The target was an actinomycete protein containing the N-terminal domain of a PadR transcription regulator. The binding site spanned helical, strand and loop segments and combined tyrosines and glycines with several charged residues.

Target sequence: MTAMREPTFLVLTALADGPLHGYGVIQEVSALSQGETVLGAGTLYGALDRLAERGLVAVDREEAVDGRLRRYYRLTDDGAAALAAEVARLRRNASAAEARLRRRPGPAFGATSGATA

Starting 65-residue minibinder: SELEIVERFLGDLPDDPKKDIPQIEELFNKVKEKEAKKEILEYLKEKIKKYPEYKELYERYKKLV

All structures were predictions, and each outcome was computed from the modelled interface rather than measured. Binder helix 1 and the following loop lay against target Y23, A41, G42, Y45 and R70, while helix 3 reached target R68 and D66. Each step mutated the parent, the best design up to that point. Mutations always refer to the binder.

Step 1 combined I5L and R8Y in helix 1. Binder I5 had packed against target A41 and G42. Binder R8 had contacted target Y45, formed a salt bridge with D49 and hydrogen-bonded to Y73, despite lying near the positive R71. The variant ranked far lower, and no reliable binding arrangement emerged. Tyrosine cannot supply the charge that paired with D49, a plausible cost, although I5L may have contributed.

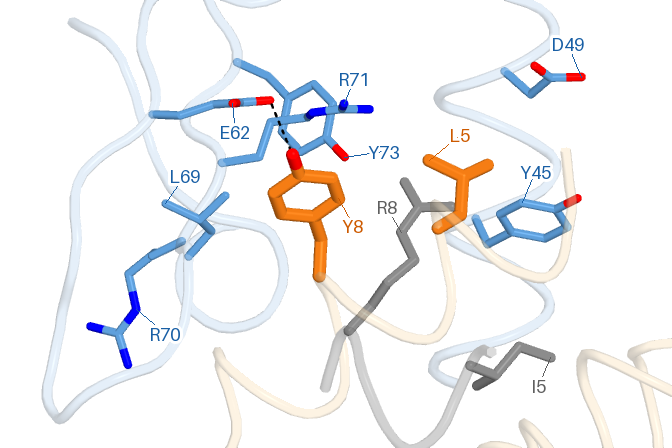
R8Y and I5L with target residues including Y45, D49, R71 and Y73, with old side chains gray, new ones orange and target residues blue. Each close-up shows one of several predicted models, with close polar atoms joined by dashes; the description keeps to bonds found in a majority of the models.

Step 2 introduced L10W in helix 1 and Q23L in helix 2, where the original side chains rested on target R68 and Y23, respectively. The pair was predicted to be harmful. The binder could not be placed with confidence, so contacts offered no explanation.

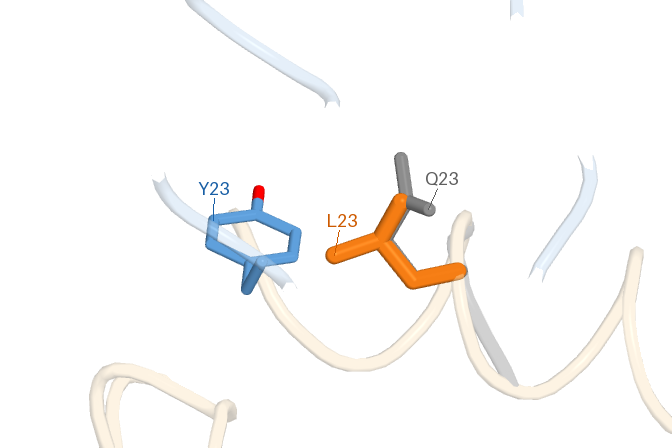
Q23L beside target Y23, with the variant overlaid on the parent's pose.

In step 3, R8K altered the arginine that engaged target Y45, D49 and Y73. L13N replaced a loop leucine that lay on target Y23 and hydrogen-bonded through its backbone to R70. The ranking was essentially unchanged, and the parent was kept. The binder had, however, docked differently, with K8 on target Y23 and N13 against Y45 and the L69 backbone. The tie therefore did not show that these residues could fill the original roles.

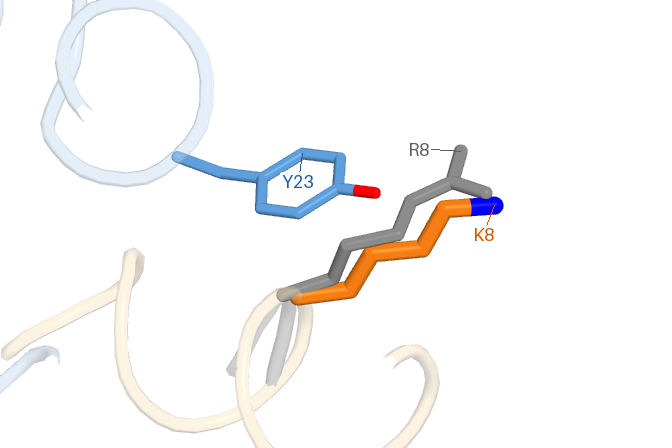
R8K beside target Y23, with the parent overlaid on the variant's pose.

Step 4 paired E7W with L10D in helix 1. Binder E7 had only grazed target R68, whereas L10 had packed against it. These mutations were predicted to destabilize the complex severely and left the pose uncertain. An acid near R68 might seem attractive, but lost hydrophobic packing or the added bulk of tryptophan may have outweighed any benefit.

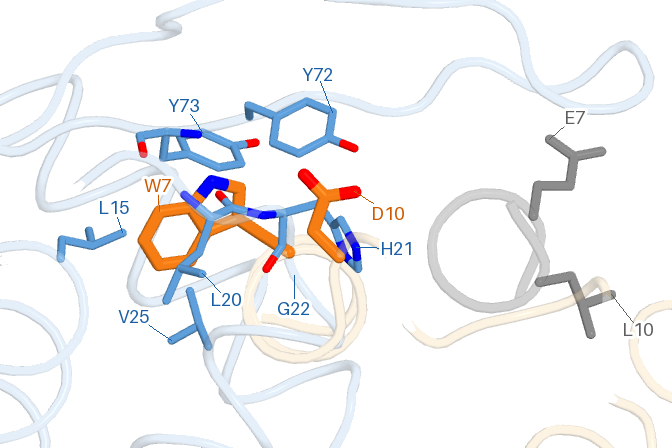
E7W and L10D overlaid on the parent's pose, with target residues including H21, G22, Y72 and Y73.

Step 5 tested G11A in helix 1 and K30E in helix 2. The backbone of binder G11 had hydrogen-bonded to target R70, and K30 had brushed target G40. The variant was superior by the score and became the parent. A11 kept the backbone bond and added packing against R68 and R70, while E30 lay on G40 and hydrogen-bonded to the backbone of A41 and G42. Binder F9 lost contact with target Y23, and D12 lost its backbone bond to R70. Both mutations could have helped: alanine favors helices and adds a small nonpolar surface, and a carboxylate suits the exposed amides at the start of a target helix.

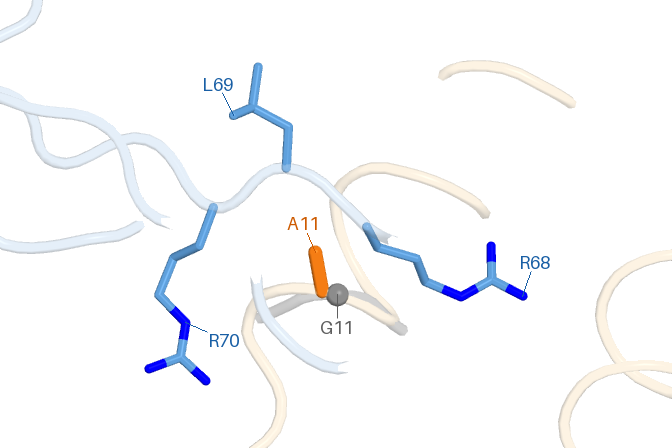
G11A with target R68, L69 and R70.

Step 6 applied R8K and L13N to this new parent, in which binder R8 still engaged target Y45, D49 and Y73, and L13 still contacted Y23 and R70. This time the pair ranked much lower, with no dependable pose. The alternative docking seen in step 3 may have been incompatible with A11 or E30.

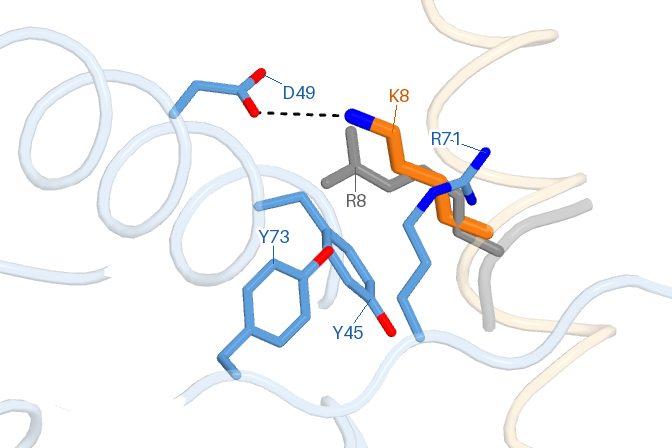
R8K with target Y45, D49, R71 and Y73.

Step 7 combined L10W with Q23D, replacing the binder residues that lay against target R68 and Y23. The result was markedly inferior by the score, and the binder's position was unresolved. Its overlap with step 2 suggested that tryptophan fitted position 10 poorly, although position 23 had changed both times.

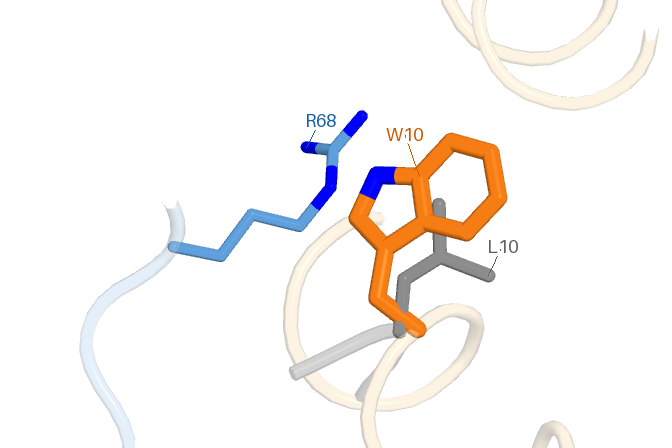
L10W beside target R68, with the variant overlaid on the parent's pose.

Step 8 made two conservative mutations, R8K and E30D. Binder R8 had linked target Y45, D49 and Y73, and E30 had bonded to the backbone of A41 and G42. The combination was predicted to be very harmful. K8 retained the D49 salt bridge and Y45 packing but lost the hydrogen bonds to Y45 and Y73. D30 made no persistent contact, and new packing of binder I5 on Y45 did not compensate. Charge alone was apparently insufficient, since aspartate is shorter than glutamate and lysine lacks arginine's broad hydrogen-bonding group.

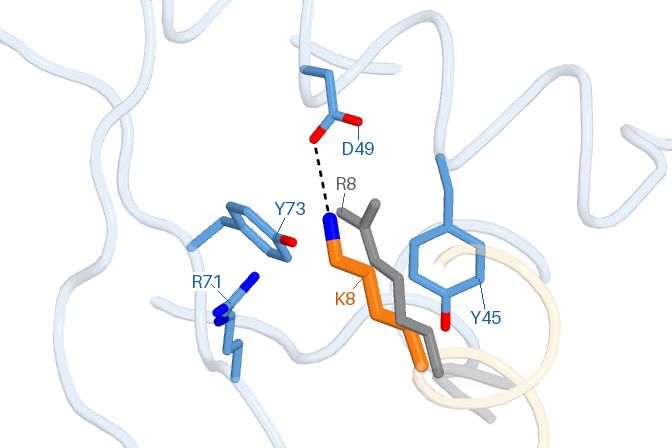
R8K with target Y45, D49, R71 and Y73.

Step 9 paired R8K with E30R, again changing the binder's partners for target D49 and the A41–G42 backbone. The variant fell far below the parent in rank. The binder shifted to another pose, with K8 on target Y23 and R30 making no lasting contact. Arginine cannot accept hydrogen bonds from backbone amides, so the reversal probably removed an anchor while position 8 was also altered.

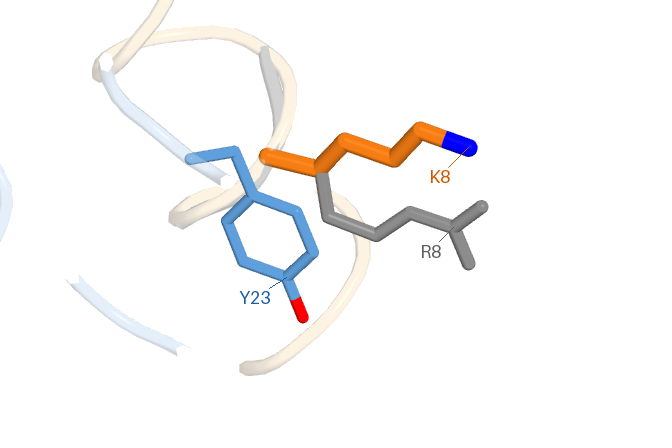
R8K beside target Y23, with the parent overlaid on the variant's pose.

Step 10 introduced I5T and V6A in helix 1. Binder I5 had covered target A41 and G42, while V6 had no regular target contact. The mutations were predicted to stabilize the complex and were carried forward. T5 touched only A41, and A6 stayed off the interface. Elsewhere, binder F9 regained target Y23, E30 packed on A41 and E46 formed a salt bridge with R68, although L10 lost its packing there. Smaller side chains may have let the helix settle more favorably, but their separate effects were unknown.

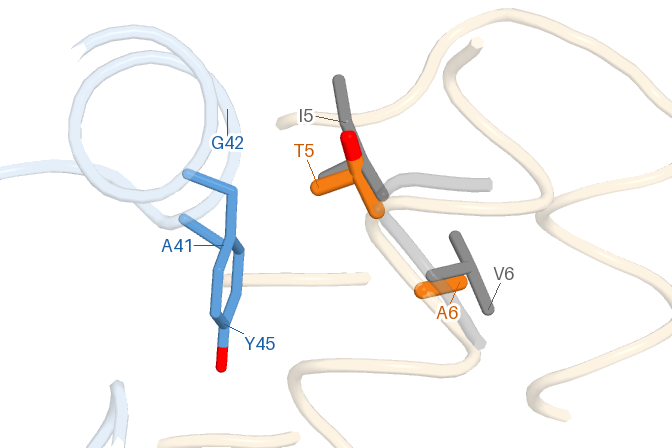
I5T and V6A with target A41, G42 and Y45.

Step 11 tested E7N and Q23A. Binder E7 had made marginal contact with target R68, and binder Q23 had rested on target Y23. This design ranked higher and replaced the parent. N7 hydrogen-bonded to R68, and A23 preserved the tyrosine contact. The shorter amide may have been better placed than glutamate, while position 23 apparently needed little side chain.

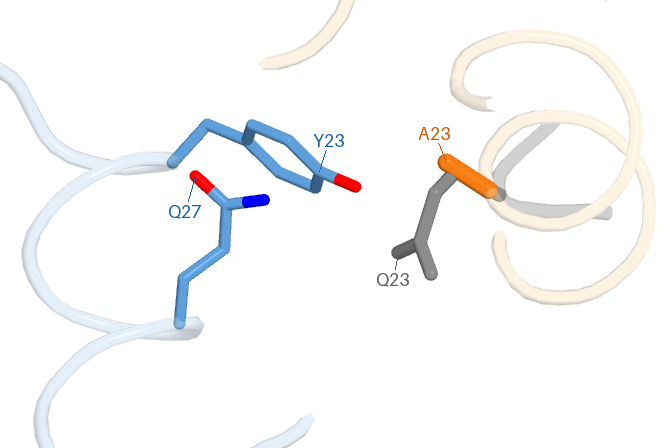
Q23A with target Y23 and Q27.

Step 12 exchanged acid lengths through D12E and E30D. Binder D12, in helix 1, had packed on target H21 and Y23, hydrogen-bonded to Y45 and the G22–Y23 backbone, and formed a salt bridge with R70. E30 had engaged the target G40–G42 segment. A large destabilization was predicted. E12 kept the hydrogen bonds but lost the salt bridge and Y23 packing, and D30 only skimmed G40 and A41. Each acid's length seemed matched to its site, with aspartate at position 30 falling short as in step 8.

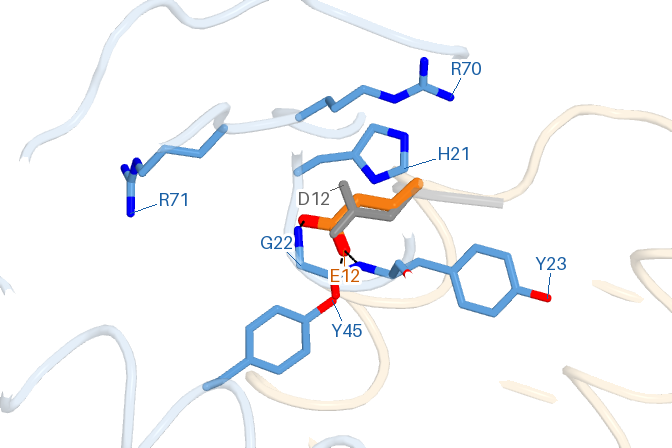
D12E with target H21, G22, Y23, Y45, R70 and R71.

In step 13, T5W enlarged the side chain touching target A41, and K47H replaced a helix 3 lysine that formed a salt bridge with target D66. The variant was inferior by the score. W5 spread across A41, G42 and Y45, and H47 retained packing and a hydrogen bond with D66. However, the salt bridge disappeared, as did the links from binder D12 to the target Y23 backbone and from A23 to that tyrosine. The bulky ring may have displaced the helix, or the largely neutral histidine may have attracted D66 too little.

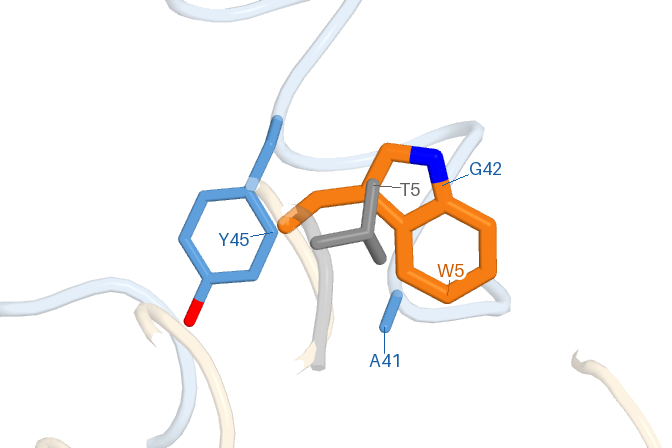
T5W with target A41, G42 and Y45.

Step 14 made E39D and Y43F in helix 3. Binder E39 had formed a salt bridge with target R68, which binder Y43 only grazed. The pair was predicted to be harmless but offered no clear gain, so the parent was retained. Both contacts persisted, although binder N7 lost its hydrogen bond to R68. The flexible arginine could presumably accommodate either acid.

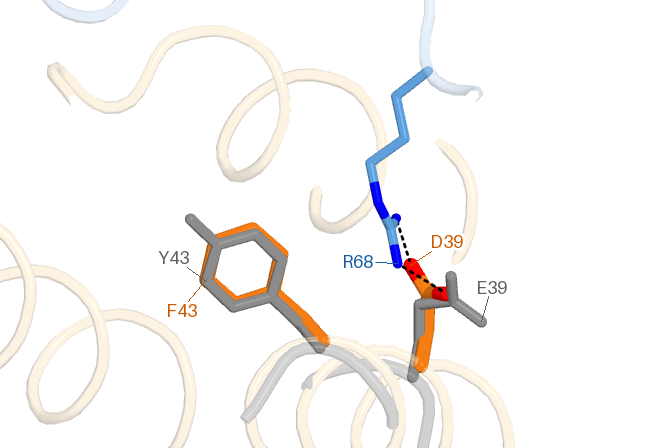
E39D and Y43F with target R68.

Step 15 combined E4D and F9L in helix 1. Binder E4 had no sustained target contact, whereas F9 had packed against target Y23, I26, A41 and Y45 and bonded to Y45 through its backbone. The mutations were predicted to be helpful and were adopted. D4 remained off the interface, and L9 kept only the packing on A41 and Y45. Binder T5 gained target G42, but A23 lost target Y23 and D12 lost its bond to that residue's backbone. These contacts did not readily explain the gain, though leucine may have fitted with less strain.

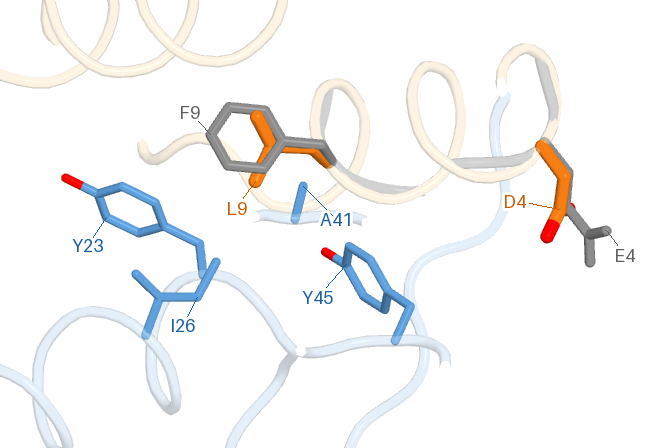
F9L and E4D with target Y23, I26, A41 and Y45.

Step 16 introduced A11D together with K19Y in helix 2. Binder A11 had packed on target R68 and R70 and bonded to R70 through its backbone, while K19 lay at the fringe of target Y23. The design ranked far lower. Y19 stayed peripheral, and D11 gained a salt bridge with R68, but binder D12 lost its own with R70. Binder T5 and L10 also lost packing, and D15 approached the similarly charged target D66. The added acid probably disturbed a better arrangement of existing contacts.

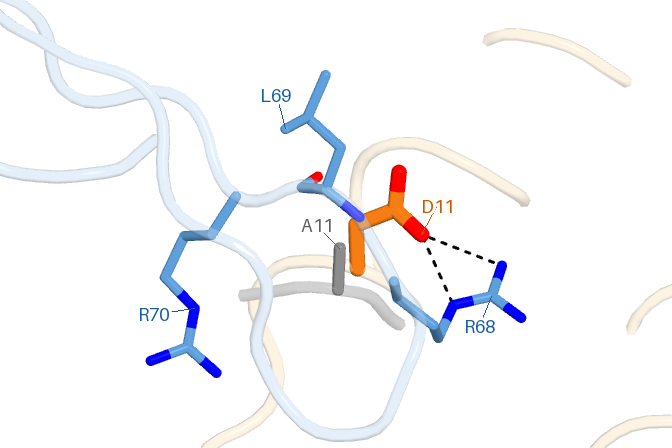
A11D with target R68, L69 and R70.

Step 17 tested R8L and K19S. Binder R8 had engaged target Y45, D49 and Y73, and K19 had lightly touched target Y23. The predicted effect was strongly harmful. L8 packed on Y45 and L69 but made none of arginine's polar contacts, and S19 remained marginal. Binder T5, L9 and L10 lost some packing, while D12, A23 and Y43 gained contacts. The missing polar network at position 8 was the likeliest cause.

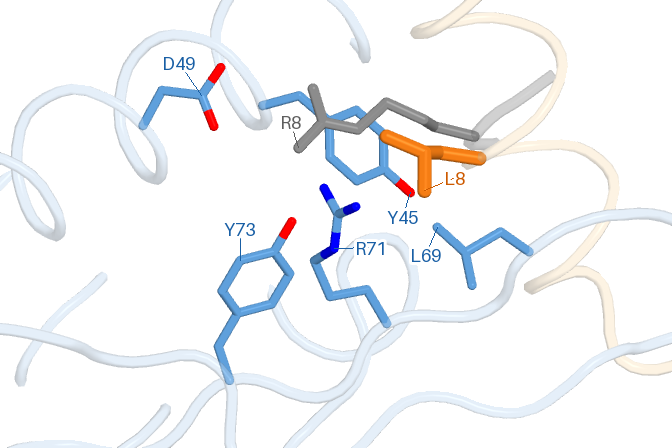
R8L with target Y45, D49, L69, R71 and Y73.

The best design overall came from step 15 and carried E4D, I5T, V6A, E7N, F9L, G11A, Q23A and K30E. It ranked far higher than the starting binder, and its interface was predicted with confidence.

Final sequence: SELDTANRLLADLPDDPKKDIPAIEELFNEVKEKEAKKEILEYLKEKIKKYPEYKELYERYKKLV

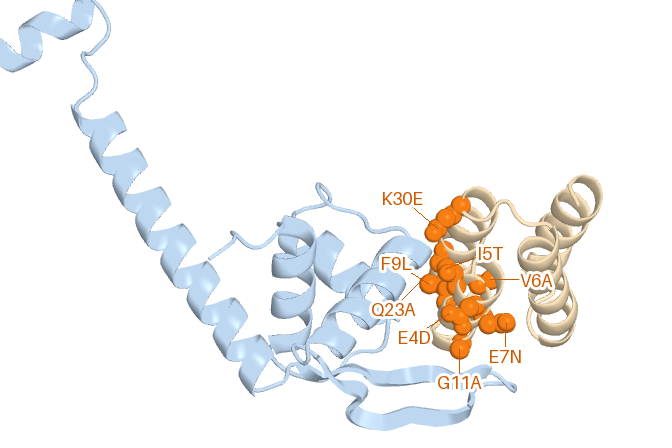
The final complex, with the target pale blue, the binder pale orange and side chains that differ from the start shown as orange spheres.

Because mutations were tested in pairs, preferences at single positions remained inferences. The predictions favored three polar anchors on the binder: arginine at 8 for target Y45, D49 and Y73; aspartate at 12 for G22, Y45 and R70; and glutamate at 30 for the A41–G42 backbone. Around these, they favored compact side chains, with threonine at 5 over target A41 and G42, leucine at 9 on A41 and Y45, and alanine at 11 against R68 and R70. Binder L13 and P14 covered target Y23, while N7, L10 and an acid of either length at 39 met target R68, and K47 paired with D66. The predictions argued against tryptophan at 5 or 10, acids at 10 or 11, and replacing any anchor, even with a residue of the same charge.